Mutating a minibinder against a Kordiimonas DUF1801 protein

The starting design is a helical minibinder of 66 residues that lies across the strands and loops of its target, a DUF1801 domain-containing protein from Kordiimonas. All structures and binding outcomes here are computed predictions, not measurements.

Target sequence: MTIKPETVSAIMPAGFSTAVDKFLAALTHPRMADINVVRQPILAAHEELTEQVKWNAPSFCIDGDDRITMRLQPKAQVQVILHCGARAKTREGFSFDDPDRLARWIKPDRGVVDFRDQEDIATKQNAFACLVRRWAIATR

Starting design: GITLDDIMNALSRLPSVEAKERGVLRVARALRRAGDRRLLREVIDAFSAMYPNILTDDEIERRIRQ

Predicted starting complex, target first:
Amino acid sequence: MTIKPETVSAIMPAGFSTAVDKFLAALTHPRMADINVVRQPILAAHEELTEQVKWNAPSFCIDGDDRITMRLQPKAQVQVILHCGARAKTREGFSFDDPDRLARWIKPDRGVVDFRDQEDIATKQNAFACLVRRWAIATR
Amino acid sequence: GITLDDIMNALSRLPSVEAKERGVLRVARALRRAGDRRLLREVIDAFSAMYPNILTDDEIERRIRQ
Repeated sequence: MTIKPETVSAIMPAGFSTAVDKFLAALTHPRMADINVVRQPILAAHEELTEQVKWNAPSFCIDGDDRITMRLQPKAQVQVILHCGARAKTREGFSFDDPDRLARWIKPDRGVVDFRDQEDIATKQNAFACLVRRWAIATR
Repeated sequence: GITLDDIMNALSRLPSVEAKERGVLRVARALRRAGDRRLLREVIDAFSAMYPNILTDDEIERRIRQ
């Protein structure tokens, strides 16, 4: 008996993508476990988020508008980019509070979270899950 | 014609920060010279979204004016 596609969908969290799974499985990154630990709270951040492979990276989007990208290259980098995509414009006066200073903010709508190692991930994980949830809501 | 995805896929495969920086500036200058203002804006916005630590949209705009 073959497991039907709709059955697999019902088991997996919303927004899981076979394409991203395949991309990650083919990646020769030395920190694959770290990547998957960081990926989980992003996928859980908002029910409308979906993931895709875009421009050589996992991209997480709402209605086709990219909001969060995992930057995994070069080398052993594990970074999360909080952004408003290529076509979306941030509303004038947009501000977003990062009370734990998890991200380096290049602009009010563009932040970079870097995860140096497993200890750094563990330290940041709860605050990061909250940050990405709030980001997804604020930039919707 | 050449698309935003074609450009961004090519840039994403460049091996270093320096190569990506040089690449986006070369593309942006070429698009400006060609008068393709729509694609130029799209490239600036996409690159600065993906690589804000390399160049921001304002930095790209400033650099291509020179």

The binder gathers Leu4, Asp5, Met8 and Ser12 from helix 1, and Ala46 and Met50 from helix 3, around Trp55 in a target loop. After helix 3, binder Tyr51 and Asn53 meet target Arg71, while binder Pro52 rests on target Ile81, Ile106 and Arg110. In helix 4, Asp57 and Asp58 form salt bridges with target Lys107, and Asp57 also reaches target Arg110. Each variant is made from the baseline, meaning the best design so far.

Relative to the baseline, Ala46Ser in helix 3 seems to leave predicted complex formation unaffected. Serine lies against target Trp55 as alanine does, although binder Ala49 loses its contact with target His83. The hydroxyl apparently adds little, and alanine stays.

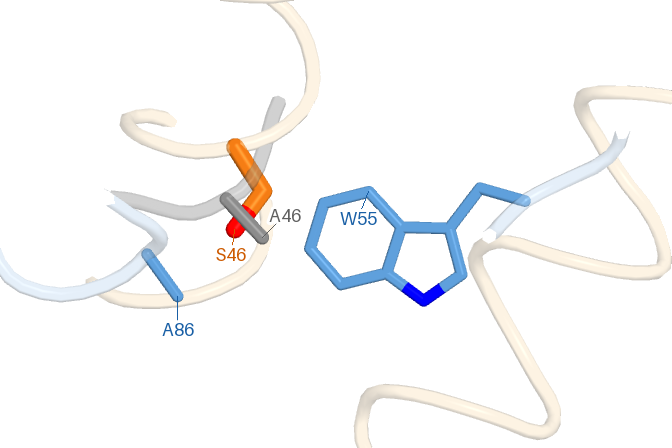
Ala46Ser, with the old side chain in gray, the new one in orange, and target Trp55 and Ala86 in blue. Here and below, any dashes link polar atoms that lie close in one sampled model; the text counts only contacts that most of the models share.

Against the target, the Leu4Phe form is predicted to perform far worse than the baseline. Leucine in helix 1 touches target Trp55, whereas phenylalanine yields no reliable model of the complex. The ring may be too bulky for that cluster, and the mutation is dropped.

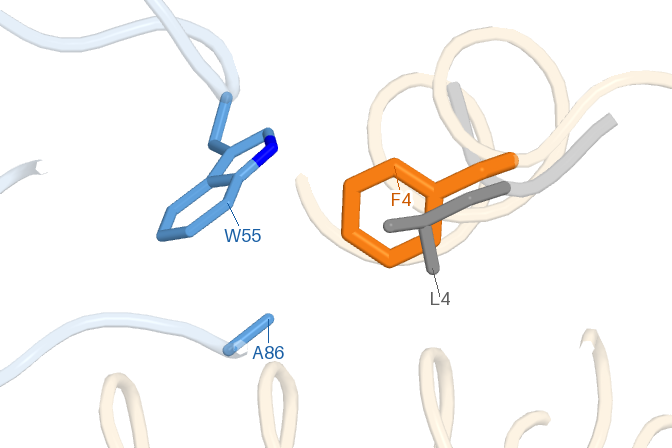
Leu4Phe, with target Trp55 and Ala86.

When you put Ala49Ser into helix 3, predicted affinity holds. Alanine's packing against target His83 and Gly85 gives way to a hydrogen bond with His83. It looks like an even trade, and the baseline stands.

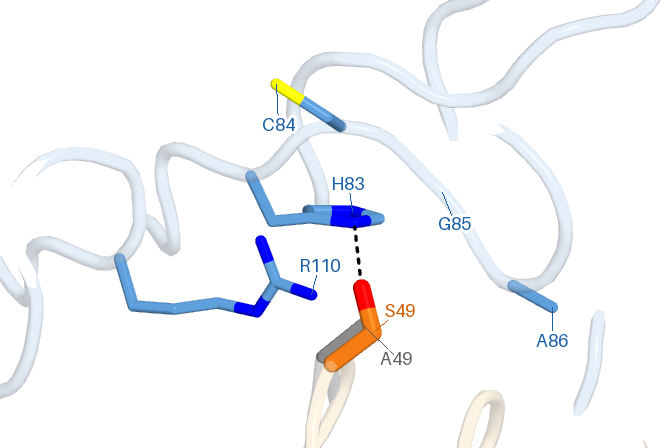
Ala49Ser, with target His83, Gly85 and Arg110 among the residues drawn.

If Ala49Asn is made, binding is likely to be much poorer. Where alanine fits against target His83 and Gly85, asparagine leaves the binder without a dependable placement. Since serine is tolerated, I suspect size matters more than polarity. Alanine remains.

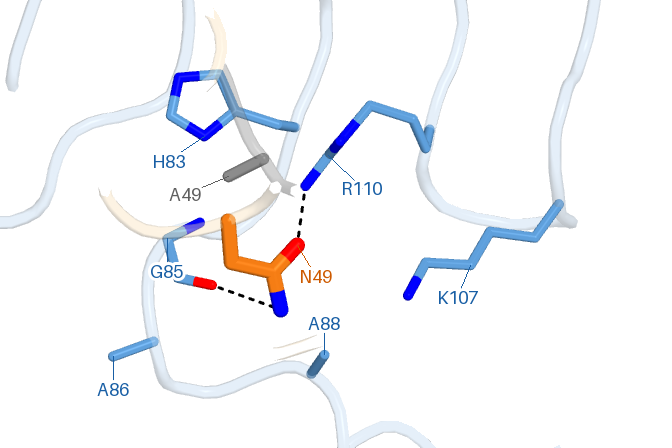
Ala49Asn, with target residues including His83, Gly85 and Ala86.

With Glu42Gln in helix 3, predicted affinity stays about where it is. Glutamate has no lasting target contact; glutamine touches target Ala86, and binder Ser48 gains a hydrogen bond to target Arg110. These additions bring no evident benefit, and the mutation is not kept.

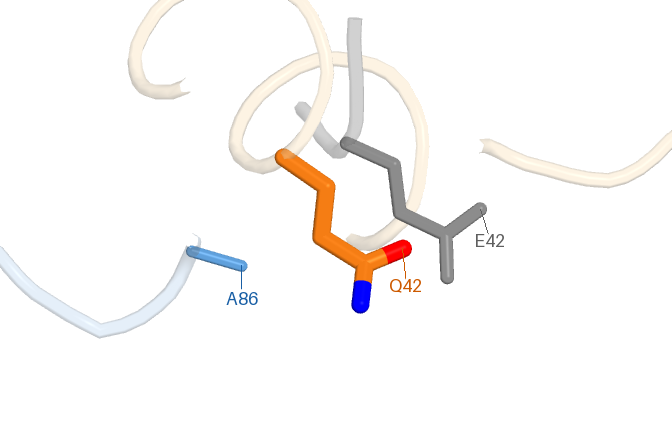
Glu42Gln, with target Ala86.

Given Asp57Arg in helix 4, we would expect greatly diminished binding. Aspartate pairs with target Lys107 and Arg110, but with arginine no trustworthy complex emerges. Repulsion from that basic patch is the likely reason, and aspartate stays.

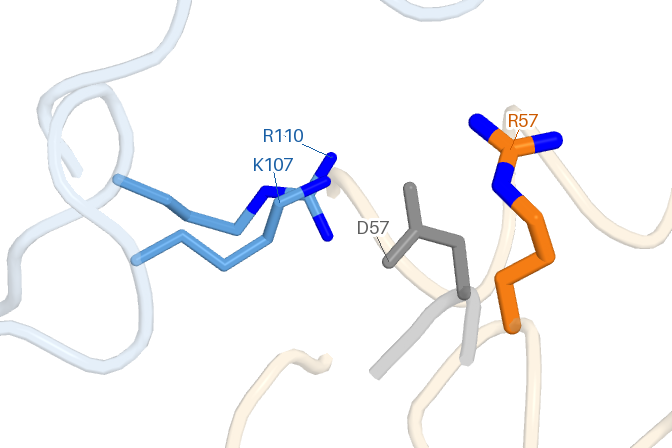
Asp57Arg, with target Lys107 and Arg110.

Relative to the baseline, Asp57Gly is predicted to disfavor complex formation. Glycine loses both salt bridges, binder Asp58 parts from target Lys107, and binder Asp45 leaves target Ala86. Simply removing the carboxylate thus seems costly, though glycine may also loosen the helix. The baseline is unchanged.

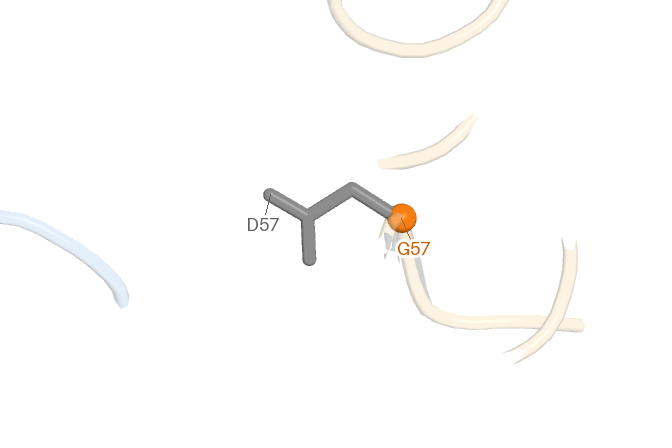
Asp57Gly, with the old binder laid onto the new pose and no target residue near enough to draw.

The Val17Asp form is predicted to perform better against the target than the baseline. Valine, in helix 2, has no persistent target partner, whereas aspartate forms a salt bridge with Arg71 on a target strand. That pairing appears to outweigh two costs: binder Asn53 loses its hydrogen bond to the arginine, and binder Lys20 now brings a positive charge near it. Val17Asp is carried forward.

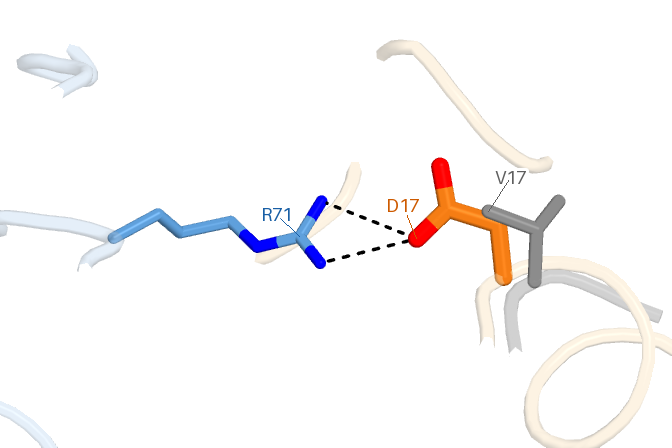
Val17Asp, with target Arg71.

When you put Asp57Ile into this new baseline, predicted affinity falls sharply. The salt bridge to target Lys107 goes and the binder shifts, setting isoleucine against target Ala86 and Arg87. Binder Arg41 and Asp45 also meet that arginine, the former with a like charge, while binder Leu4, Asp5 and Met8 all let go of target Trp55. Losing that grip probably compounds the missing charge, and the variant is discarded.

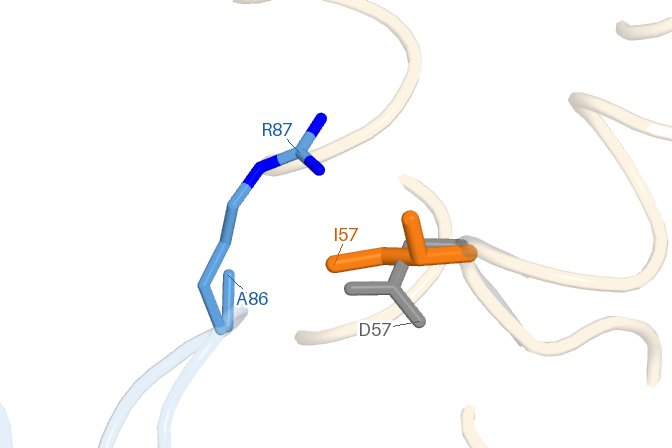
Asp57Ile, with the old binder laid onto the new pose beside target Ala86 and Arg87.

If Asn53His is made in the loop after helix 3, binding is expected to be poorer. Asparagine now only grazes target Arg71, Gln79, Ile106 and Val112. Histidine lies against Arg71 and hydrogen bonds to it, but the arginine loses its salt bridge with binder Asp17 and its packing with binder Tyr51. The exchange seems unfavorable even though binder Lys20 is no longer close, so it is not kept.

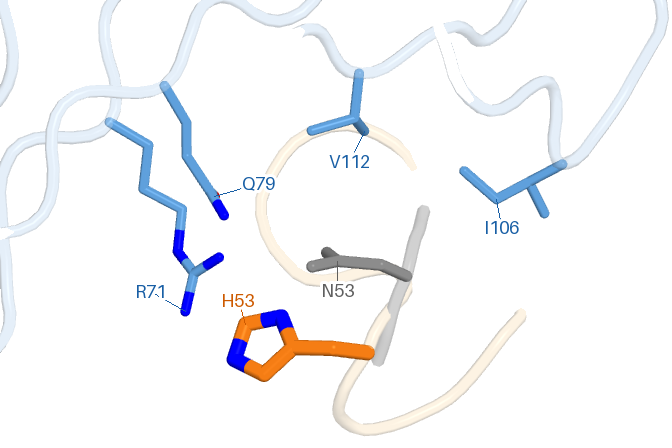
Asn53His, with target Arg71, Gln79, Ile106 and Val112.

With Asp57Pro, affinity is expected to decrease. Proline merely brushes target Lys107 and Arg110, where aspartate pairs with the lysine. A new salt bridge from binder Glu42 to target Arg87 and a hydrogen bond from binder Ser48 to target Arg110 apparently cannot compensate. Aspartate stays.

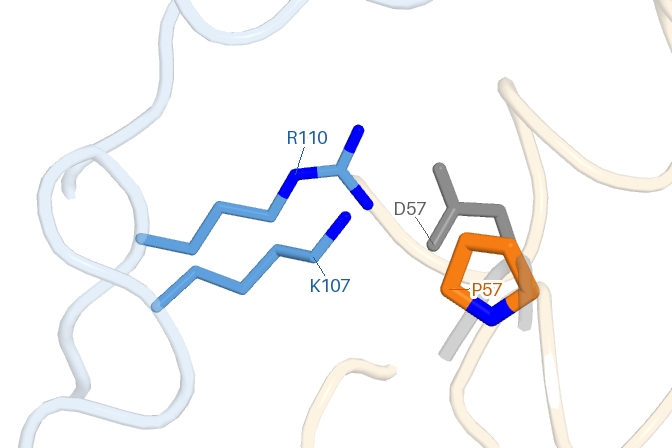
Asp57Pro, with target Lys107 and Arg110.

Given Asn53Asp, the prediction is for improved binding. In place of asparagine's glancing contacts, aspartate forms salt bridges with target Arg71 and Arg104 and rests against target Ile106. Binder Met50 gains a backbone hydrogen bond to Arg71, while binder Asp17 loses its bridge, binder Lys20 is no longer near the arginine, and binder Ser12 leaves target Trp55. With side-chain size nearly unchanged, negative charge facing these basic strands is the likely benefit. Asn53Asp joins the baseline.

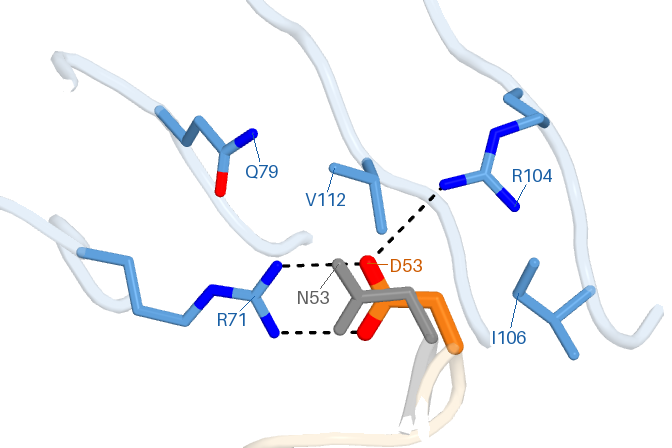
Asn53Asp, with target Arg71, Arg104 and Ile106 among the residues drawn.

Relative to that baseline, Ser48Thr in helix 3 seems to leave modelled complex formation unaffected. Both residues hydrogen bond to target Arg110 through the backbone, which may explain the indifference. Binder Ser12 gains contacts with target Trp55, as does binder Ala49 with target Gly85, while binder Pro52 loses target Ile106. Serine is retained.

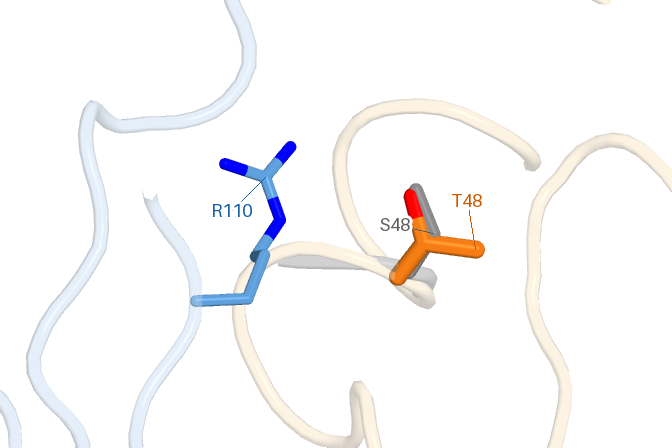
Ser48Thr, with target Arg110.

Against the target, the Asp57Glu form is predicted to perform on a par with the baseline. Glutamate keeps the salt bridge to target Lys107 and adds one to target Arg110. Together with the other mutations here, this suggests that negative charge matters more than reach. The baseline keeps aspartate.

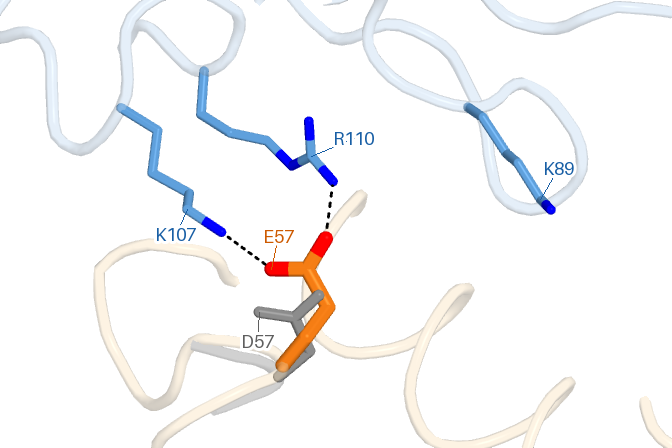
Asp57Glu, with target Lys89, Lys107 and Arg110.

When you put Tyr51Leu into the loop after helix 3, computed affinity falls steeply. Leucine still touches target Arg71, but its binder neighbors suffer: Met50 loses its backbone hydrogen bond to that arginine, Pro52 leaves target Arg110, and Asp53 leaves target Ile106. New contacts from binder Ser12, Arg13 and Asp17 to target Trp55, Asn56 and Arg71, respectively, do not rescue it. Perhaps the aromatic ring, a good partner for arginine, holds the loop in register. Tyrosine stays.

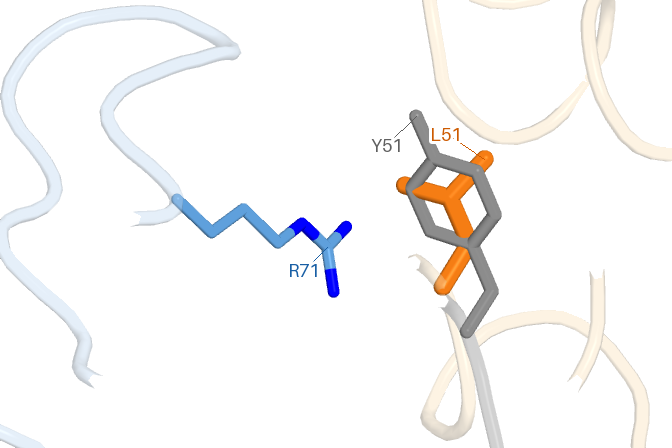
Tyr51Leu, with target Arg71.

If Met50Trp is made at the end of helix 3, binding is predicted to be better. Methionine touches target Trp55 and Thr69. Tryptophan keeps both, extends to target Lys54, Ser59, Asp66 and His83, and hydrogen bonds to the Lys54 backbone. Its own backbone no longer bonds to target Arg71, but binder Asp17 regains that partner, and binder Ser12 makes a backbone hydrogen bond with target Asn56. The indole probably fills room that methionine leaves open, and it is kept.

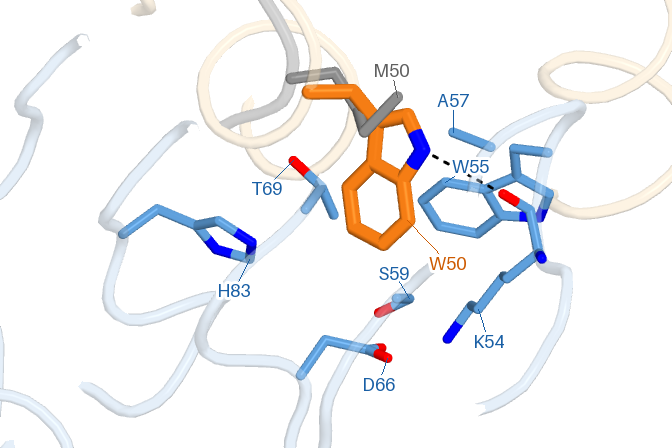
Met50Trp, with target residues including Lys54, Trp55, Ser59, Asp66, Thr69 and His83.

The best design overall combines Val17Asp, Asn53Asp and Met50Trp. It is predicted to bind far better than the starting design, and its interface is modelled with confidence.

Final design: GITLDDIMNALSRLPSDEAKERGVLRVARALRRAGDRRLLREVIDAFSAWYPDILTDDEIERRIRQ

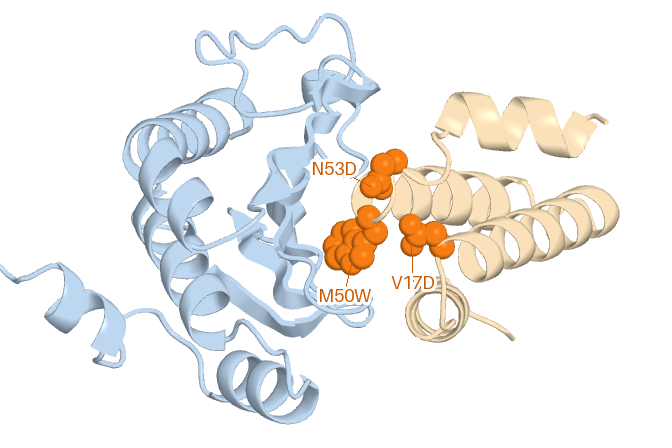
The whole final complex, with the target in pale blue, the binder in pale orange, and side chains that differ from the start as orange spheres.

For this target, the predictions favor close packing around its Trp55 combined with acidic side chains facing its basic residues. Binder Leu4, Asp5, Met8, Ser12 and Ala46 surround that tryptophan, and a large indole at binder position 50 extends the contact onto the target strands. In the binder loop, Tyr51 lies against target Arg71 and Pro52 covers target Ile81 and Ile106. Aspartates are favored at binder positions 17 and 53, both pairing with target Arg71 in the final model. Binder position 57 takes either acid, with aspartate there bridging target Arg91 and Lys107, the latter shared with binder Asp58.

On the binder, the predictions also favor keeping position 49 as small as alanine or serine. They argue against phenylalanine at 4, leucine at 51, histidine at 53, and removing or reversing the negative charge at 57.